The target is a polymerase nucleotidyl transferase domain-containing protein from the PVC group.

Target sequence: MSADRTESTDLANVQRLARRFARECRDRFGARLRTLRLFGSAARGDWGPASDIDALVLLDSVSDPDTTWLVQRAFEIGVLENSIVLQPVIMTEDRFGELRARERLFAAEIDREGIDL

Starting nanobody, numbered sequentially along the chain: EVQLLESGGGLVQPGGSLRLSCAASGRTRLILIMAWFRQAPGKERELVSEIDVLDNTKYADSVKGRFTISRDNSKNTLYLQMNSLKPEDTAVYYCNALKVVGGRDFEYWGQGTLVTVSS

Predicted complex (target, then binder):
């Protein structure tokens, strides 16, 4: 509510959290990880305390263990350690390509405003 | 487990108006985007309009200025106000939702509502 807080510090903390998640994903998945992008309010720079940190995770294929690890690790880094919701959106390159080919808003906004992690 | 039910279709003369509704029920909390698609006889289904959780919108070029998408979150209902209707708007209109659960996306479709614009 107060406008006199240091918003740049909050955004810097968001970016640090997102990049830590990205390092762990690269370590876990290696070449299977095709894209990791921040999107939504965090990518636009209008993130607020009630906002999620949204991260697109594109893998070559997605299994149940992949999803479980990503969701659990995002919960640990985000909610447990930082009291911030980090929401991974996990799909294959092919699935995201389908959304892109149909020019869906979801894909278009990520292509336009997303930040590579 | 998301169910989408369209209504408001019907027969209308060129230049007329209709308002379509799509009631969403079930586990709707995590829906990111809702959309209207349409399919005319003999044609591929096409995106008409969509709206995200921040009220960003997109419209097909063929409907810009004539159609308005909106939503009422208190009723979990999506609307399409269609003005200045033309015979080429005749189609079955489908409600669509994209939801994320447990990190994975899911897509849901309604059964459709017929709009006929008589020439």
């Amino acid at each position: 509510m107060s406008a006199d807080r240091t918003e740049s510090t909050d955004l810097a903390n968001v970016q640090r959290l997102a990049r830590r998640f990205a390092r762990e994903c690269r370590d876990r998945f290696g070449a299977r990880l095709r894209t990791l992008r921040l999107f939504g309010s965090a990518a636009r720079g209008d993130w607020g305390p009630a906002s999620d940190i949204d991260a697109l995770v594109l893998l070559d294929s997605v299994s149940d263990p992949d999803t479980t690890w990503l969701v659990q690790r995002a919960f640990e880094i985000g909610v447990l350690e930082n009291s911030i919701v980090l929401q991974p959106v996990i799909m294959t390159e092919d699935r995201f390509g389908e959304l892109r080919a149909r020019e869906r808003l979801f894909a278009a906004e990520i292509d336009r405003e997303g930040i590579d992690l | 487990e998301v169910q989408l039910l369209e209504s408001g279709g019907g027969l209308v003369q060129p230049g007329g108006s209709l308002r379509l509704s799509c009631a969403a029920s079930g586990r709707t909390r995590l829906i990111l985007i809702m959309a209207w698609f349409r399919q005319a006889p003999g044609k591929e289904r096409e995106l008409v309009s969509e709206i995200d959780v921040l009220d960003n919108t997109k419209y097909a070029d063929s409907v810009k200025g004539r159609f308005t998408i909106s939503r009422d979150n208190s009723k979990n209902t999506l609307y399409l106000q269609m003005n200045s209707l033309k015979p080429e708007d005749t189609a079955v209109y489908y409600c669509n939702a994209l939801k994320v659960v447990g990190g994975r996306d899911f897509e849901y479709w309604g059964q459709g509502t017929l709009v006929t614009v008589s020439s």

All structures and changes in binding described here were predicted, not measured.

The mutant L32I/G103E/R104L ranked level with the starting design, which remained the current lead. It bound in a different modelled pose, with Ile32 against target Phe39 and Phe96. In CDR3, the backbone hydrogen bond from position 103 to target Ile90 was lost, and the new glutamate only grazed target Arg95. Binder Arg104 had rested on target Val62 and Thr67, but leucine found no lasting partner.

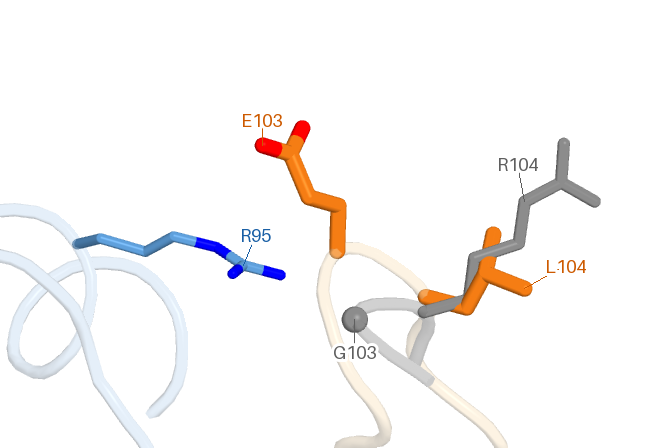
R104L and G103E near target Arg95, with the old binder overlaid on the new pose (old side chains gray, new ones orange, target residues blue). Only one of the repeated predictions is pictured each time, with dashes for its possible hydrogen bonds; the discussion ignores those that don't recur across predictions.

Predicted binding was weaker for L32Y/E50M/N56H, and no reliable pose emerged. Binder Leu32 and Asn56 had been marginal contacts, whereas Glu50 in CDR2 had formed a salt bridge with target Arg104 and a hydrogen bond to the backbone of target Leu105. Methionine cannot replace that carboxylate, a plausible cause, although the changes were not separated.

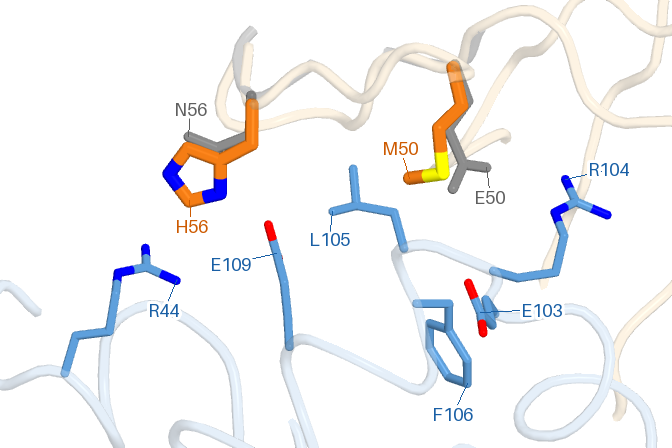
E50M and N56H on the earlier pose, with target Arg44, Glu103, Arg104, Leu105, Phe106 and Glu109.

V100A, in CDR3, was predicted to be deleterious. Binder Val100 had lain against Val89 on a target strand, and the alanine mutant could not be placed with confidence. Removing two methyl groups probably left this hydrophobic contact underfilled.

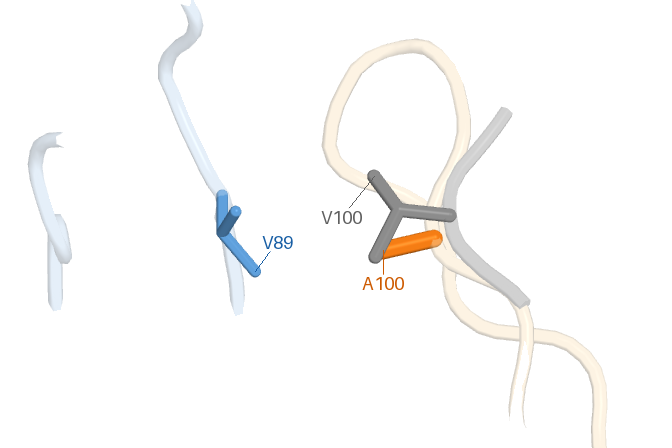
V100A on the earlier pose, beside target Val89.

G103Y also ranked worse, and its binding mode was uncertain. Binder Gly103 had made a main-chain hydrogen bond with target Ile90. Such a close approach may leave little room for a side chain, which would also fit the altered pose of the earlier mutant with glutamate here.

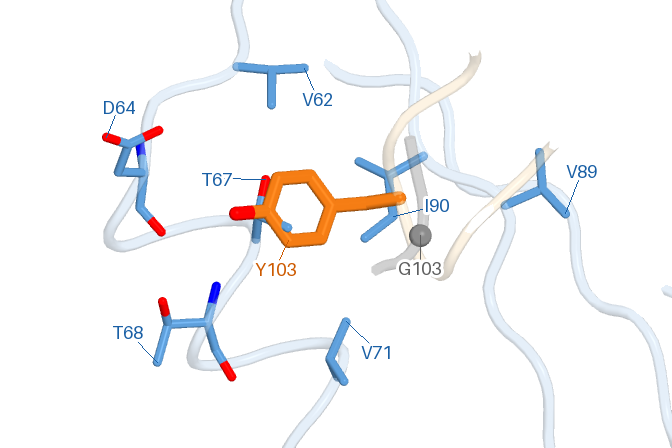
G103Y on the earlier pose, among target Val62, Asp64, Thr67, Val71, Val89 and Ile90.

The CDR3 mutant L98I/G102K/D105R weakened predicted binding and gave no dependable model. Binder Leu98 had contacted target Phe106, Gly102 had brushed target Thr67 and Val71, and Asp105 had lain against target Met91 while pairing with Arg95. Arginine would bring like charges together there, but the other changes may have contributed.

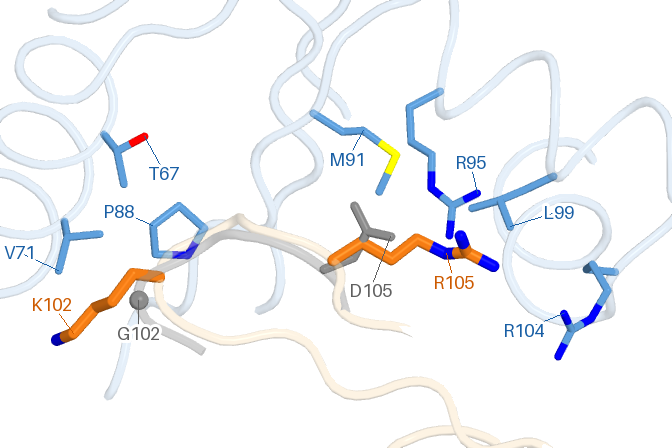
D105R and G102K on the earlier pose, with target Thr67, Val71, Pro88, Met91, Arg95, Leu99 and Arg104.

N96F/R104N/D105Y ranked below the current lead, without a convincing pose. Phenylalanine could not keep the hydrogen bond from binder Asn96 to target Arg104. The mutant also shortened the side chain lying on target Val62 and Thr67 and removed the charge facing target Arg95, so no single cause could be assigned.

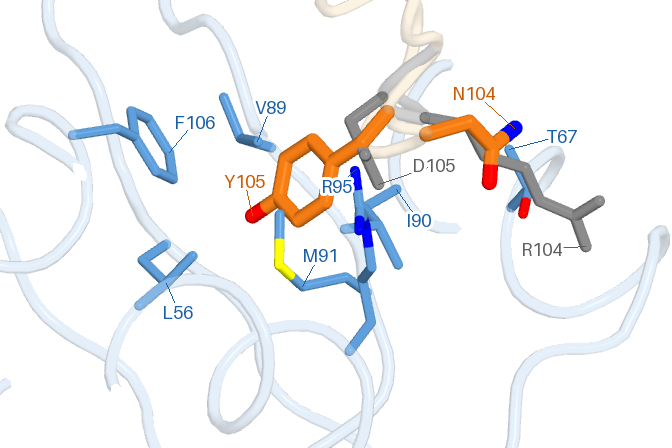
D105Y and R104N on the earlier pose, with target Leu56, Thr67, Val89, Ile90, Met91, Arg95 and Phe106.

L30R, in CDR1, was predicted to be beneficial and became the current lead. Neither leucine nor arginine held a persistent contact with the target, so the contacts did not explain the gain.

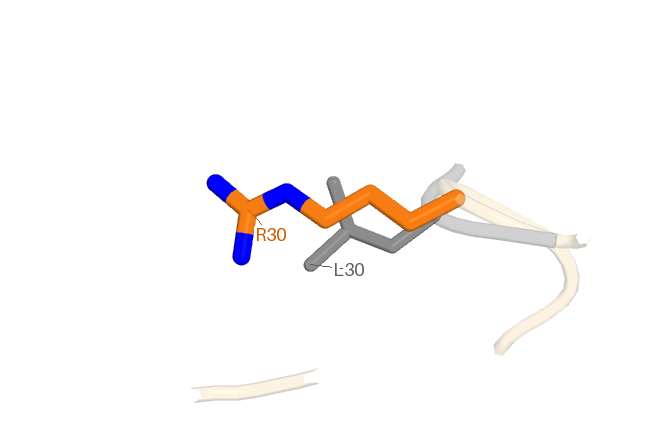
L30R, with no target residue close enough to be drawn.

With A35R/N96L/L98F added, predicted binding was much weaker and the pose was unresolved. Binder Ala35 had sat at the edge of target Arg104, which Asn96 had hydrogen-bonded, while Leu98 had met target Phe106. Placing a bulky cation beside the target's arginine while removing a polar partner was probably unfavorable, though neither change was tested alone.

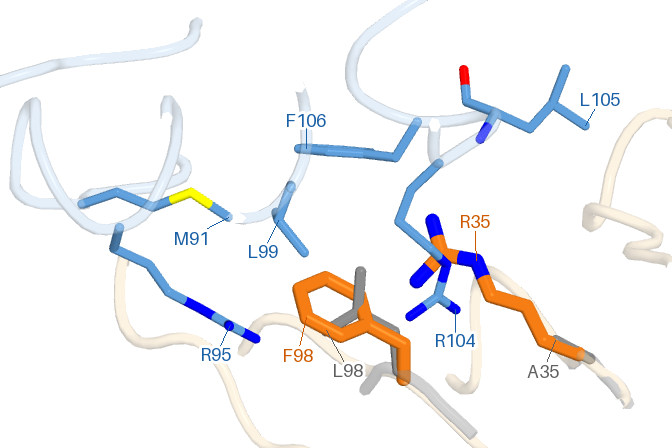
A35R and L98F on the earlier pose, with target Met91, Arg95, Leu99, Arg104, Leu105 and Phe106.

R104I ranked far worse, and no trustworthy complex was obtained. The binder's arginine had stretched across target Val62, Thr67 and Ile90, and a short, branched side chain presumably could not cover that surface. Leucine here had been tolerated only alongside other changes and in a different pose.

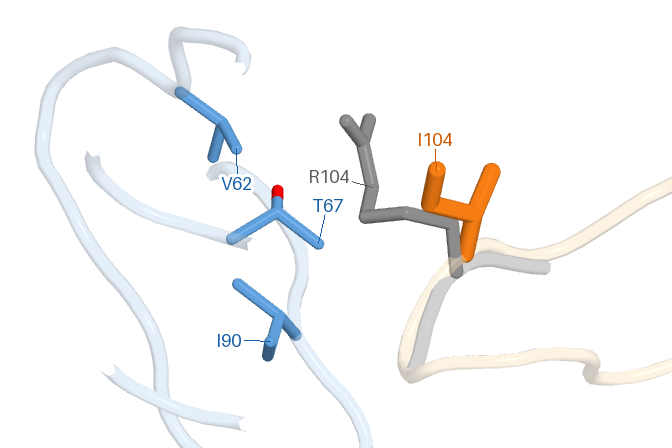
R104I on the earlier pose, with target Val62, Thr67 and Ile90.

G102S was predicted to be deleterious. Where glycine had skimmed target Thr67 and Val71, serine contacted target Pro88 and made a backbone hydrogen bond to Gln87. Binder Gly103 gained a main-chain bond to target Pro88, and Arg30 paired with target Asp52 and Asp54, but binder Arg104 left target Thr67. The added contacts may have reflected a less favorable seating of the loop.

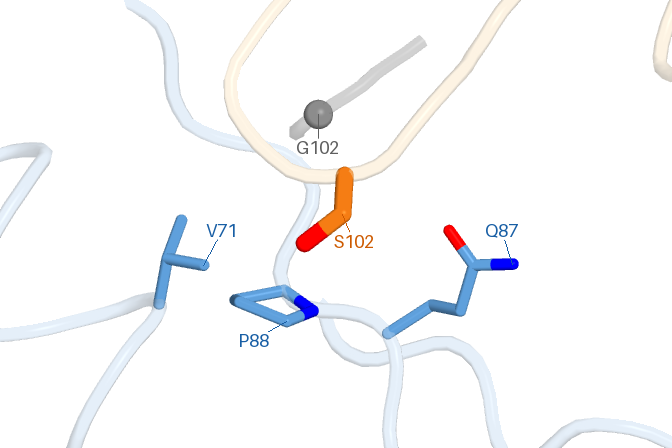
G102S with target Val71, Gln87 and Pro88, the old binder overlaid on the new pose.

Predicted binding became much stronger with D105V, which joined L30R in the current lead. Valine gave up the salt bridge with target Arg95 but kept the contact with Met91. Binder Arg30 settled against target Gln87, while Ile33 and Leu98 drew away from target Phe106. A compact nonpolar group probably suited the methionine better than a carboxylate, which is costly to strip of water even when paired.

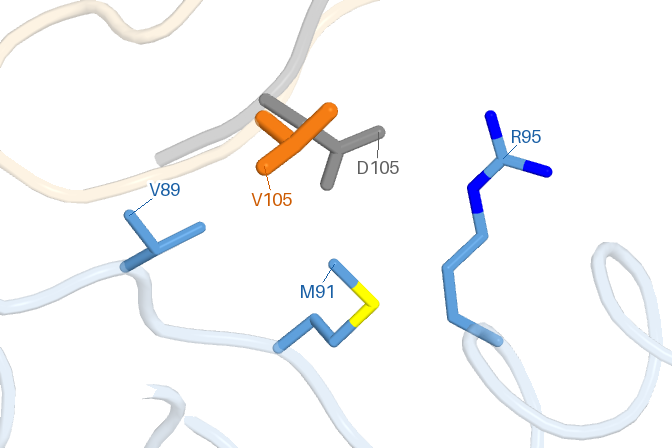
D105V with target Val89, Met91 and Arg95.

L98F was predicted to be neutral and was not kept. In the current lead, binder Leu98 only fringed target Arg95, Leu99 and Arg104, whereas phenylalanine lay against Leu99 and Phe106. Binder Ile33 regained target Phe106 and Arg30 paired with target Asp54, but Asn96 lost its hydrogen bond to target Arg104. The gains and the loss may have cancelled.

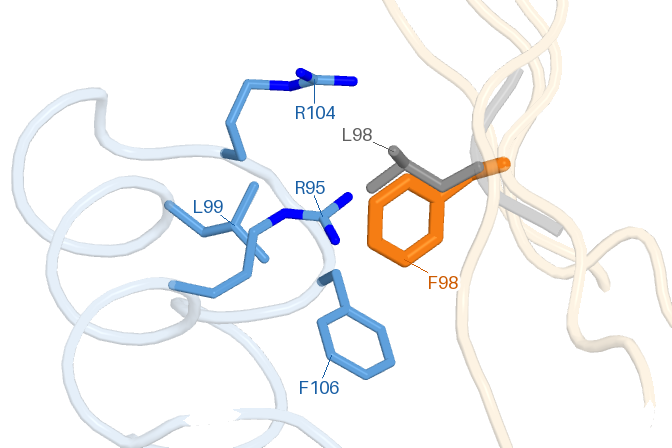
L98F with target Arg95, Leu99, Arg104 and Phe106.

V105P left the ranking essentially unchanged, so valine stayed. Proline retained target Met91, added Val89 and made a backbone hydrogen bond to Arg95, while binder Glu107 lost its salt bridge to that arginine. Binder Arg30, Ile33 and Asn56 also gained contacts, with no net benefit. Either compact nonpolar residue seemed to suit this site.

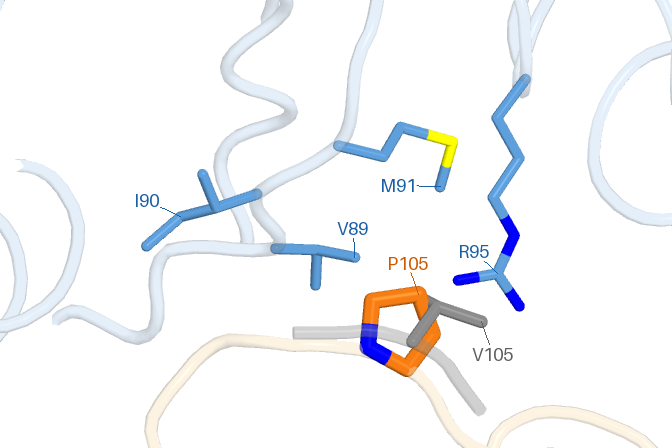
V105P with target Val89, Ile90, Met91 and Arg95.

V101P was predicted to be strongly deleterious. Neither residue at this CDR3 position made a stable target contact. Binder Arg30 traded its hydrogen bond to target Gln87 for a salt bridge with Asp54, and Ile33 regained target Phe106, shifts that hardly explained so large a drop. Proline, which restricts the backbone and lacks an amide hydrogen, may have strained the loop.

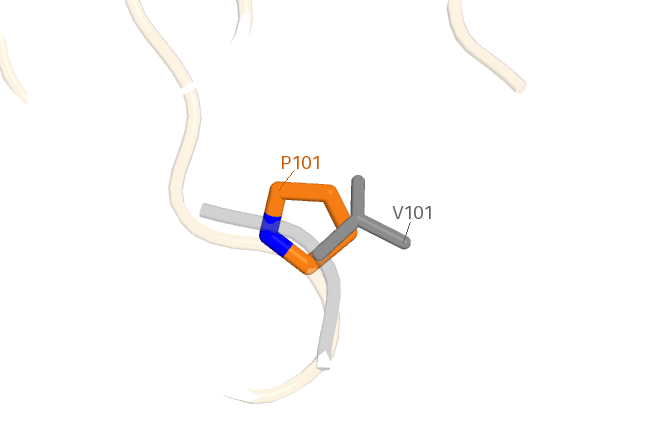
V101P, with no target residue near enough to be shown.

G102F ranked about the same as the current lead and was set aside. Like glycine, phenylalanine made only glancing contact with target Thr67 and Val71. Binder Ile33 recovered target Phe106, and Glu107 lost its pairing with target Arg95. Since a large ring was tolerated, bulk alone was unlikely to explain the earlier serine result.

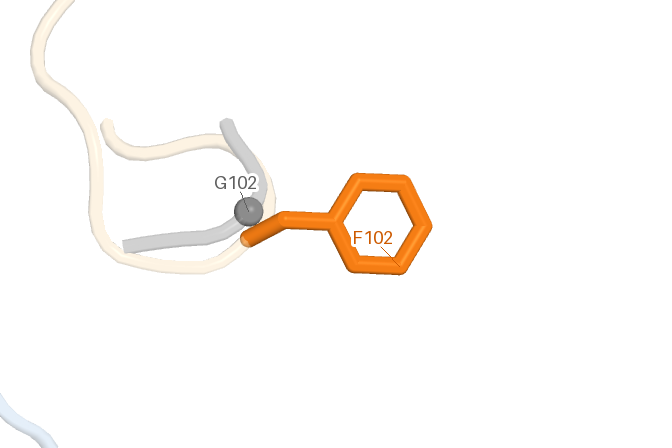
G102F, with no target residue within drawing range.

K58H/L98F/V105P ranked better and became the current lead. In CDR2, binder Lys58 had formed a salt bridge and a hydrogen bond with target Glu103, while histidine only brushed Glu103 and Leu105. Phe98 lay against target Leu99 and Phe106, and Pro105 met target Val89, Met91 and Arg95, with a backbone hydrogen bond to the arginine. Elsewhere, binder Arg30 paired with target Asp54, Ile33 regained target Phe106 and Asn56 hydrogen-bonded to target Glu109, while Glu107 lost target Arg95. L98F and V105P had each been neutral alone and K58H was never isolated, so the gain could be credited only to the combination.

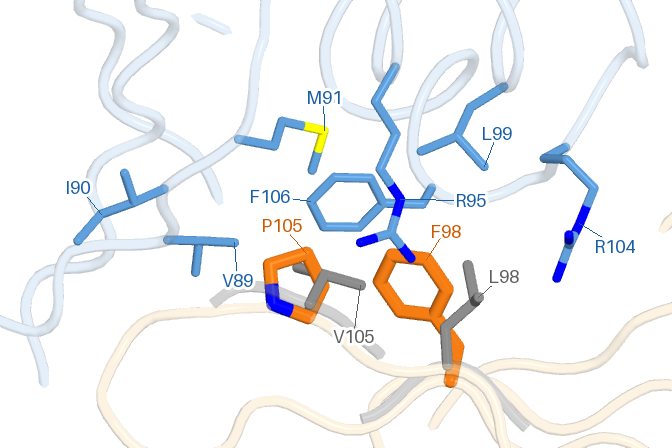
V105P and L98F with target Val89, Ile90, Met91, Arg95, Leu99, Arg104 and Phe106.

The best design overall carried L30R/K58H/L98F/D105P. It ranked far better than the starting nanobody and had a confidently predicted interface.

Final sequence: EVQLLESGGGLVQPGGSLRLSCAASGRTRRILIMAWFRQAPGKERELVSEIDVLDNTHYADSVKGRFTISRDNSKNTLYLQMNSLKPEDTAVYYCNAFKVVGGRPFEYWGQGTLVTVSS

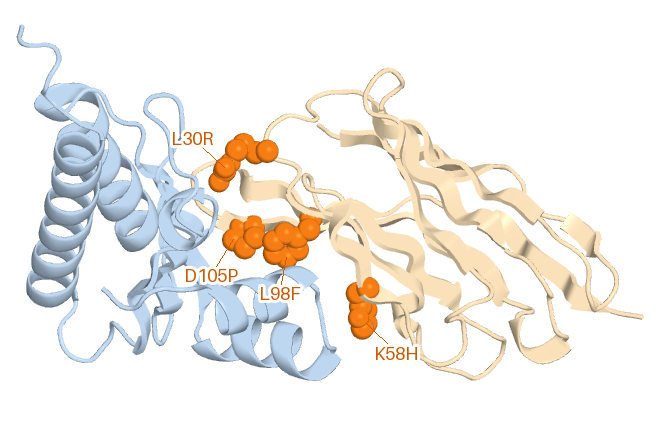
The final complex, with the target in pale blue, the binder in pale orange and side chains that differ from the start as orange spheres.

For this target, the predictions favor a CDR3 that lies closely along the strand containing Val89, Ile90 and Met91. In the binder, that means valine rather than alanine at 100, glycine at 103 for the main-chain bond to target Ile90, and arginine at 104, which reached target Val62 and Thr67 and finally paired with Asp64. Position 105 is best filled by valine or proline against target Met91, even at the cost of a salt bridge. Leucine or phenylalanine serves at 98, with the ring covering target Leu99 and Phe106 alongside binder Leu32 and Ile33 on Phe106.

The models also favor acidic and polar partners around target Arg104, supplied by binder Glu50, Glu107 and Asn96, with Phe37 packed alongside. Support for Glu50 and Asn96 came only from contacts and combined mutants. Arginine is preferred to leucine at binder position 30, which eventually engaged target Asp54 and Gln87, although its benefit appeared before those contacts did.

The predictions argue against proline at binder position 101, serine at 102, tyrosine at 103 and isoleucine at 104, and more tentatively against positive charges facing target Arg95 or Arg104. Extra contacts alone were a poor guide, since several mutants gained them without any stronger predicted binding.